Scientist: The binder covers an exposed strand of the target, a DUF3574 domain-containing protein from Niabella, along with a neighboring helix and nearby loops.

The target sequence is: MAVPKQIAAVMMAVALLAGCATTQRTDLYFGRNIPGGGQVTEQQWKAFSDSILTPAFSGGYTETDAQGKWLDPGIGKTITEDTKVVTVIGKRSAKRNKQLNRVTEAYINRFNQQAVLRVDGKVRQWFIMKKAIN

The starting minibinder, 63 residues long, is: MSEEEDPGYSLRVLGRKKVGDLTVTLYMSKPFADEDDKPEVKARLRAKFRAAVKAIEAALAAQ

How do they fit together?

Colleague: All structures and binding outcomes here are computed, not measured. The binder's second strand pairs with the backbone of target Val116, Arg118 and Asp120. Its first strand meets the target helix, and its second helix lies over target Trp70 and Leu117. Each candidate edits the template, the best binder so far.

Scientist: The first candidate has Y27F and K48Y. Binder Tyr27 pairs with target Val116 and rests on Arg118, while binder Lys48, in the second helix, meets target Trp70 and forms a salt bridge with Glu81. What happens?

Colleague: Predicted binding is stronger, and both edits stay. Binder Phe27 keeps the old contacts, Tyr48 lies against target Trp70 and Leu117, and binder Leu45 gains target Ala115. A ring may suit that hydrophobic patch better than lysine, though neither edit is isolated.

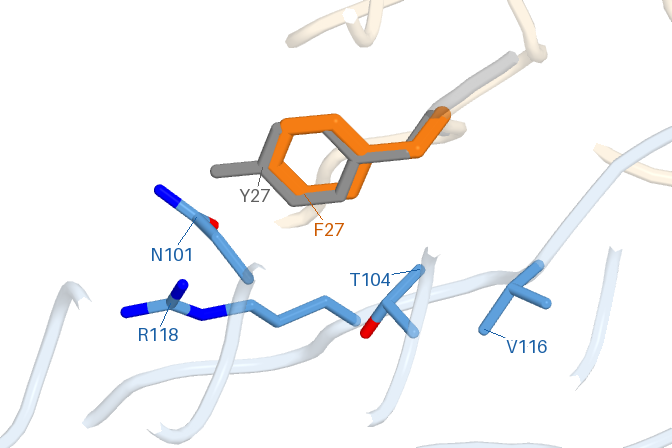
Y27F is shown near target Val116 and Arg118, with the old side chain gray, the new one orange and target residues blue. Throughout, dashed lines are the polar contacts of just the one model drawn; the text counts only contacts that most of the models share.

Scientist: What about L22R and F32Y? Binder Leu22, on the second strand, leans on target Val119, and Phe32, in the binder's first helix, has no steady partner.

Colleague: Predicted affinity rises, making this the template. Binder Arg22 only grazes target Val119, Asp120 and Gly121, and binder Tyr32 makes no lasting contact, so the contacts leave the gain unexplained.

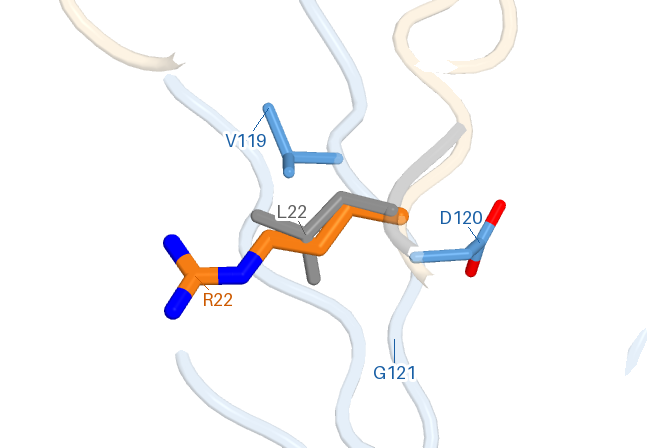
L22R is shown beside target Val119, Asp120 and Gly121.

Scientist: Next come F27L, M28L and F49V. Binder Phe27 sits on target Arg118, Met28 brushes target Ile108, Gln114 and Ala115, and Phe49 just reaches target Leu117.

Colleague: Predicted binding is far weaker, with no reliable placement of the binder, so the template stands. Removing two rings may cost packing at the interface or within the binder.

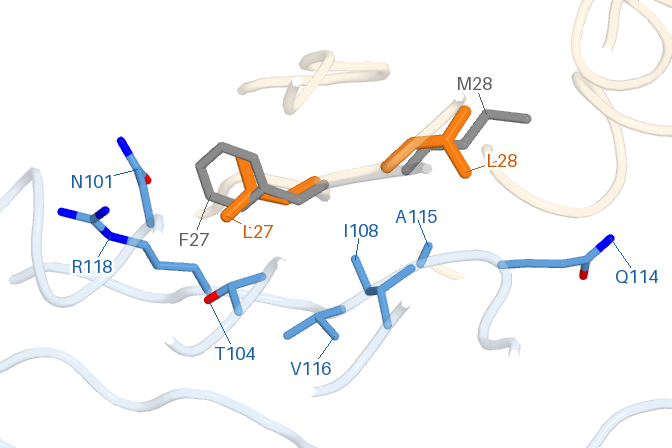
F27L and M28L are shown with target Ile108, Val116 and Arg118.

Scientist: And S10Q, L26W, F27Q and V41T? Binder Ser10, in a loop, hydrogen-bonds to target Glu105. Leu26 covers target Ala115 and Leu117, Phe27 meets target Arg118, and Val41 skims target Gln114.

Colleague: Predicted affinity falls sharply, and the candidate is dropped. Its position is uncertain, but tryptophan might crowd the paired strand while glutamine gives up aromatic packing.

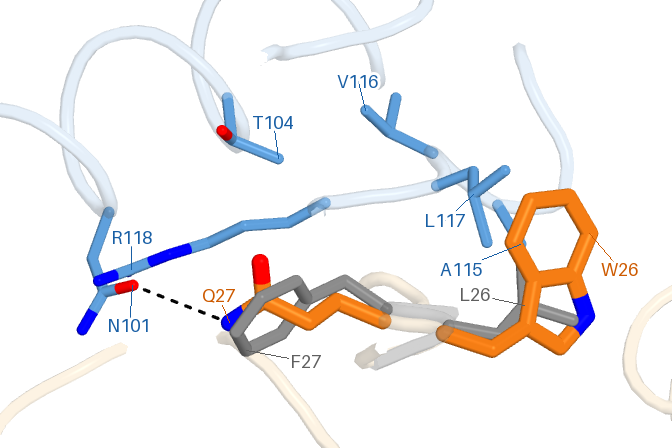
F27Q and L26W are shown along target Ala115 through Arg118.

Scientist: How do L11A and T23Y fare? Binder Leu11, on the first strand, touches target Asn101, Thr104 and Glu105, and Thr23 pairs with target Asp120.

Colleague: Predicted binding is much weaker, so neither stays. No dependable complex emerges. Alanine may be too small to cover the target helix, though the tyrosine could also contribute.

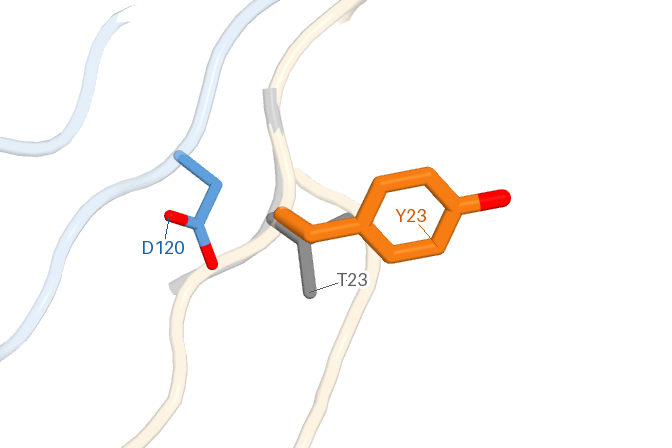
T23Y is shown beside target Asp120.

Scientist: Take L45I and A47Y, in the second helix. Binder Leu45 contacts target Gln114 and Ala115, and Ala47 meets target Pro73.

Colleague: Predicted affinity drops steeply, leaving the template unchanged. Without a trustworthy structure, I can only suggest that altered branching or added bulk disturbs how this helix sits.

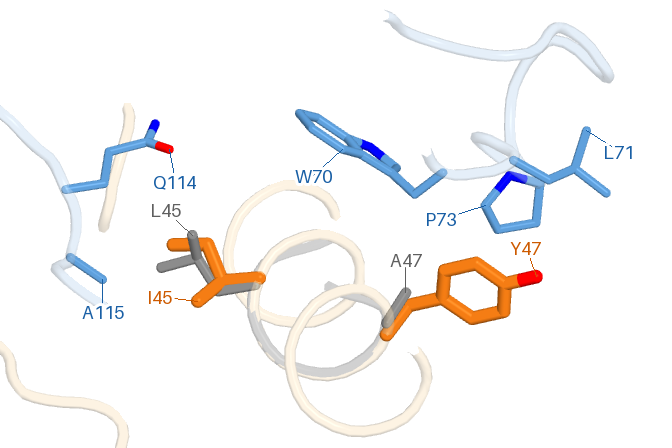
A47Y and L45I are shown near target Pro73, Gln114 and Ala115.

Scientist: What of L11F, V24I, L26S and Y48F? Binder Leu11 lies on the target helix, Val24 on target Val119, Leu26 on target Ala115 and Leu117, and Tyr48 on target Trp70 and Leu117.

Colleague: This candidate has far weaker predicted binding and is set aside. The binder finds no convincing position. Serine could leave the target strand's hydrophobic face uncovered, but the edits cannot be separated.

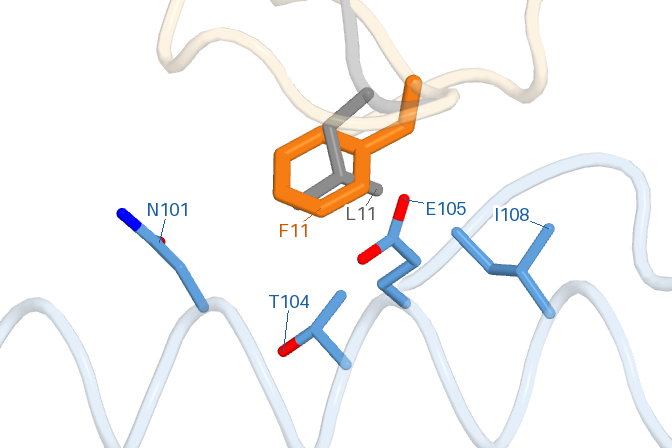
L11F is shown with target Asn101, Thr104, Glu105 and Ile108.

Scientist: Another combines L11M, L26F, V41I and A52L. Binder Leu11 meets the target helix, Leu26 and Ala52 both touch target Leu117, and Val41 grazes target Gln114.

Colleague: There is a large fall in predicted affinity, and nothing carries forward. The arrangement is unresolved, though enlarging two side chains beside target Leu117 might overfill that space.

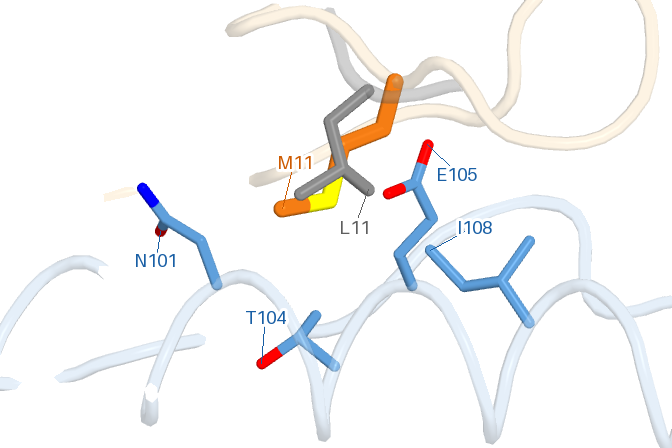
L11M is shown with target Asn101, Thr104, Glu105 and Ile108.

Scientist: What does P31R do alone? Binder Pro31, in the first helix, has no regular contact with the target.

Colleague: It strengthens predicted binding and joins the template. Binder Arg31 lightly touches target Asn112, and neighboring Tyr32 now settles against target Gln114. Replacing proline may free the backbone to bring that ring closer.

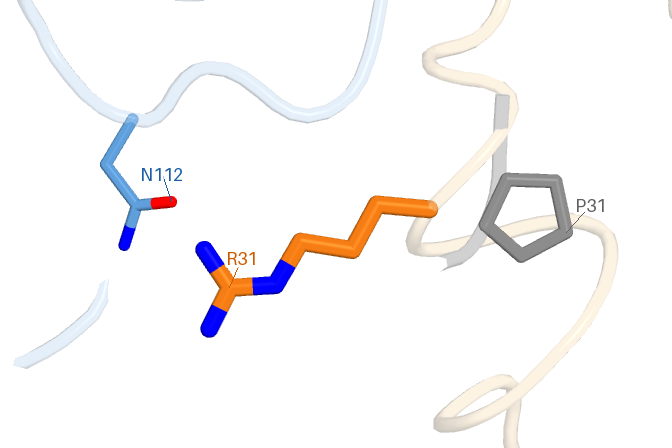
P31R is shown beside target Asn112.

Scientist: Consider V41A, L45I, Y48F and I56S. Along the binder's second helix, Val41 brushes target Gln114, Leu45 meets target Ala115, Tyr48 covers target Trp70 and Leu117, and Ile56 touches target Val119.

Colleague: Predicted binding weakens greatly, so the template holds. No reliable structure shows why, but trimming several side chains may erode the helix's packing face.

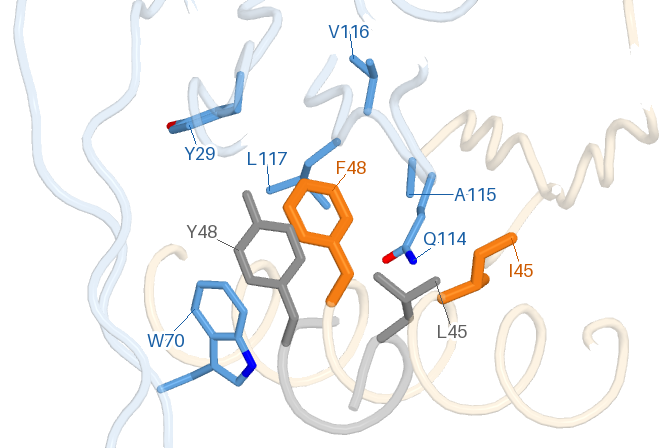
Y48F and L45I are overlaid on the template's pose near target Trp70, Ala115 and Leu117.

Scientist: And L26F by itself, where binder Leu26 rests on target Ala115 and Leu117?

Colleague: Predicted affinity falls a long way, and leucine stays. Binder Phe26 touches target Ala115, Val116 and Leu117, but binder Tyr48 loses target Leu117. The ring seems to displace its neighbor, so an added contact need not mean a better fit.

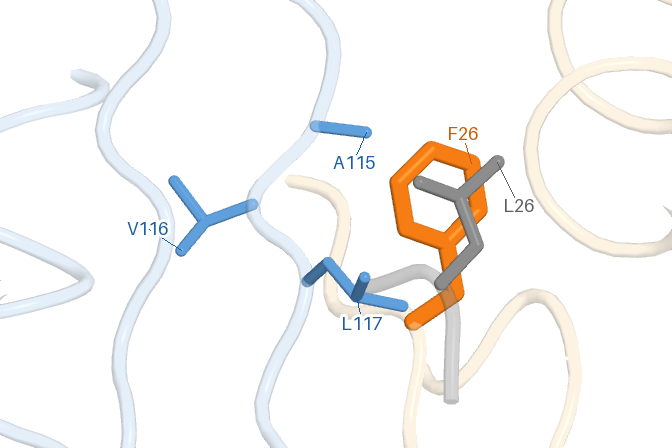
L26F is shown against target Ala115, Val116 and Leu117.

Scientist: Next are S29R and R44I. Binder Ser29 shares a backbone hydrogen bond with target Gln114, and Arg44 forms a salt bridge with target Asp72.

Colleague: Predicted binding is weaker, and neither is kept. Binder Arg29 retains the backbone bond, hydrogen-bonds to target Asn112 and lies along target Ile108, Gln113 and Gln114. However, binder Ile44 only skims target Trp70 and Asp72, and binder Tyr32 loses target Gln114. Those losses may outweigh the gains.

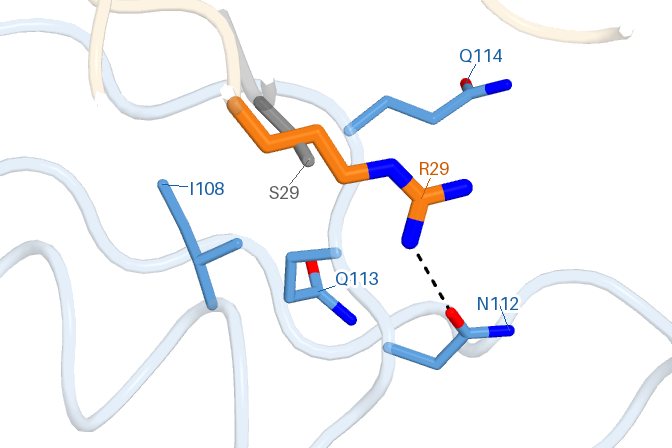
S29R is shown with target Ile108, Asn112, Gln113 and Gln114.

Scientist: How about L11N, S29Q and A47I? Binder Leu11 contacts target Thr104 and Glu105, Ser29 pairs with target Gln114, and Ala47 grazes target Trp70 and Pro73.

Colleague: Predicted affinity falls heavily, so the template remains. Binder Gln29 adds target Ile108 and Asn112, and Ile47 presses on target Pro73, but Asn11 loses target Thr104. Weaker hydrophobic cover of the target helix is a plausible cause.

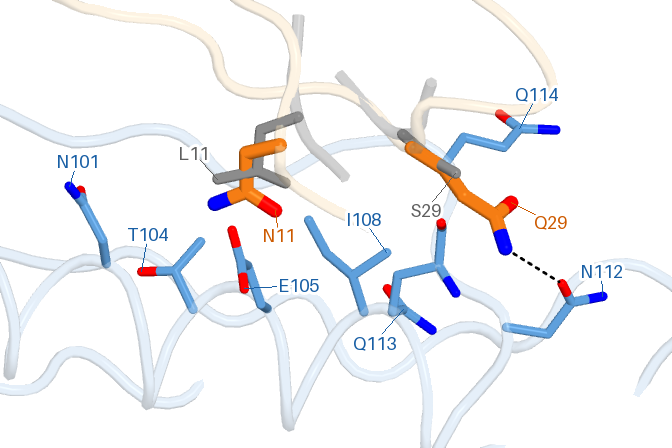
L11N and S29Q are shown near target Thr104, Glu105, Ile108 and Asn112.

Scientist: What follows from R22Y, R31T and A43V? Binder Arg22 brushes target Val119 through Gly121, Arg31 just reaches target Asn112, and binder Ala43 has no steady partner.

Colleague: Predicted binding is much weaker, and the edits are discarded. The binder cannot be placed with confidence, and such faint original contacts do not explain why.

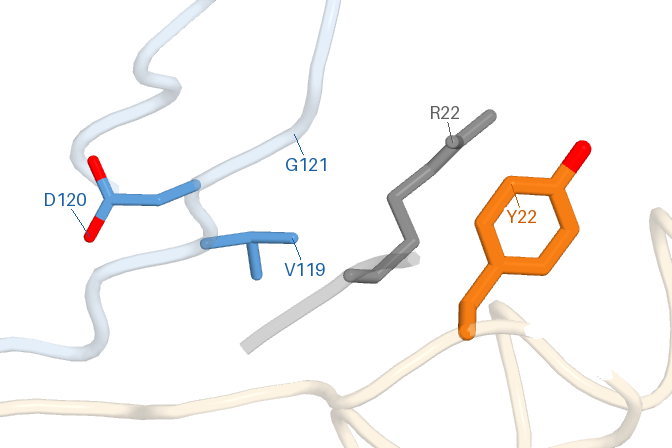
R22Y is overlaid on the template's pose beside target Val119, Asp120 and Gly121.

Scientist: Then there are E4V, G8S, K38G and V41I. Binder Glu4 and Lys38 lack lasting target contacts, Gly8 skims target Asn101 and Glu105, and Val41 grazes target Gln114.

Colleague: Predicted affinity rises, and all four enter the template. Binder Val4, Ser8 and Gly38 make no steady contact, but Ile41 now rests on target Gln114. Binder Tyr32 gains target Pro35, while Arg44 loses its salt bridge to target Asp72. The added packing may help, though no single edit earns the credit.

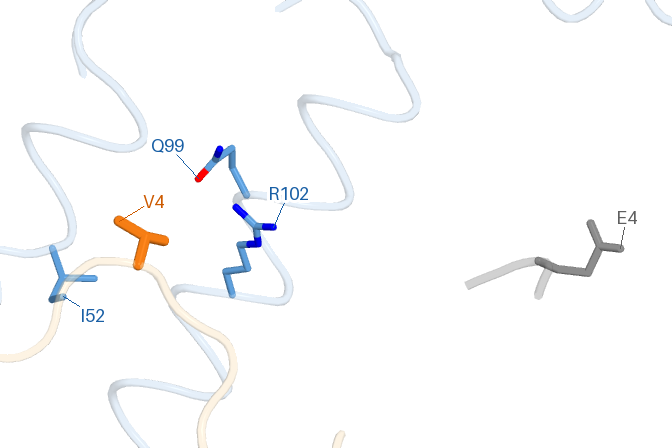
E4V is shown with target Ile52, Gln99 and Arg102, with the old binder laid onto the new pose.

Scientist: What about D6E, L11F and I56V? Binder Asp6, in a loop, has no regular partner, Leu11 touches target Thr104, Glu105 and Ile108, and Ile56 meets target Val119.

Colleague: Stronger predicted binding makes this the template. Binder Phe11 adds target Asn101, Tyr9 gains target Asn101 and Glu105, and Ser10 hydrogen-bonds to target Asn109. Binder Glu6 stays unengaged, and Val56 only brushes target Val119. The ring may cover the helix better, which would point to the accompanying edits in the earlier L11F candidate's loss.

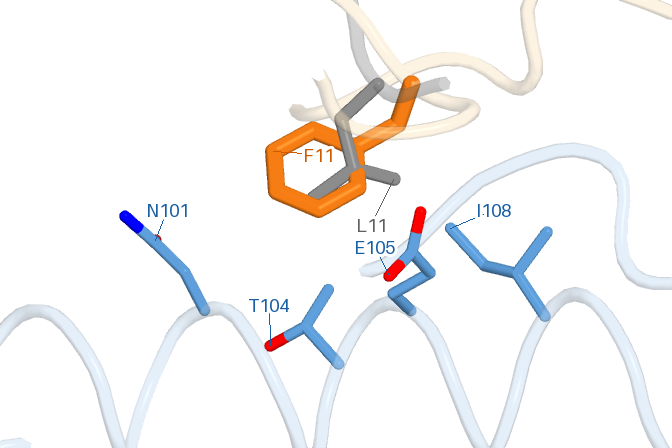
L11F is shown against target Asn101, Thr104, Glu105 and Ile108.

Scientist: And V24I, L26Q and L45M? Binder Val24 contacts target Val119, Leu26 covers target Ala115 and Leu117, and Leu45 meets target Gln114 and Ala115.

Colleague: Predicted affinity falls sharply, so none stays. Binder Ile24 gains target Leu117, but Gln26 loses it, and Met45 loses target Gln114. A polar amide probably suits that hydrophobic patch poorly.

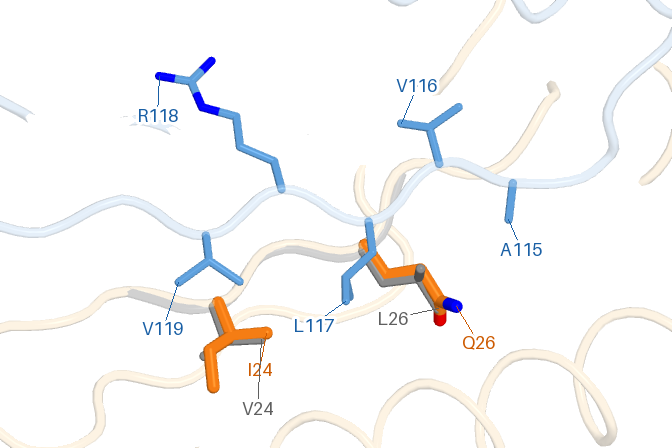
V24I and L26Q are shown along target Ala115 through Val119.

Scientist: Which design is best overall?

Colleague: The current template, whose predicted binding is far stronger than the starting design's. It carries E4V, D6E, G8S, L11F, L22R, Y27F, P31R, F32Y, K38G, V41I, K48Y and I56V, and its interface is modelled confidently.

Its sequence is: MSEVEEPSYSFRVLGRKKVGDRTVTLFMSKRYADEDDGPEIKARLRAYFRAAVKAVEAALAAQ

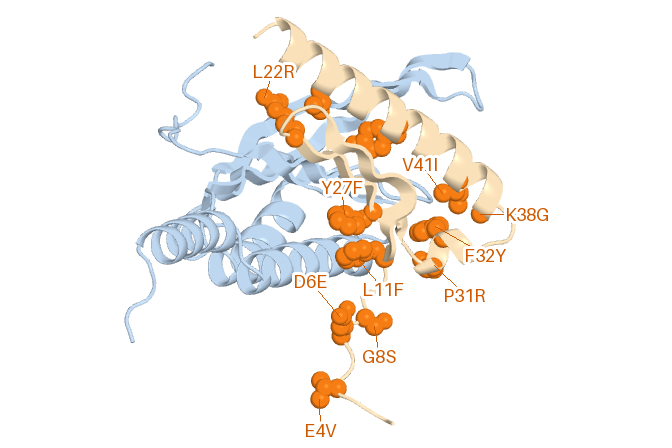
The final complex is shown with the target pale blue, the binder pale orange and side chains that differ from the start as orange spheres.

Scientist: What does this target want from a binder?

Colleague: The predictions favor backbone pairing from binder positions 23, 25, 27 and 29 to target Asp120, Arg118, Val116 and Gln114. Around that strand, they favor modest hydrophobic side chains, with binder Val24, Leu26, Ile41, Leu45 and Ala52 covering target Gln114, Ala115, Leu117 and Val119.

They also favor aromatic rings on the flanks: binder Phe11 on the target helix, Phe27 on target Arg118, Tyr32 near target Pro35 and Gln114, and Tyr48 on target Trp70 and Leu117. Polar binder Ser10 hydrogen-bonds to target Glu105 and Asn109, as Arg31 does to target Asn112.

Most of this is inferred from combined edits, since only arginine over proline at 31 and leucine over phenylalanine at 26 are isolated. With that caution, the predictions argue against small or polar side chains at binder position 11, losing the ring at 27, replacing Leu45, and putting anything aromatic or polar at 26.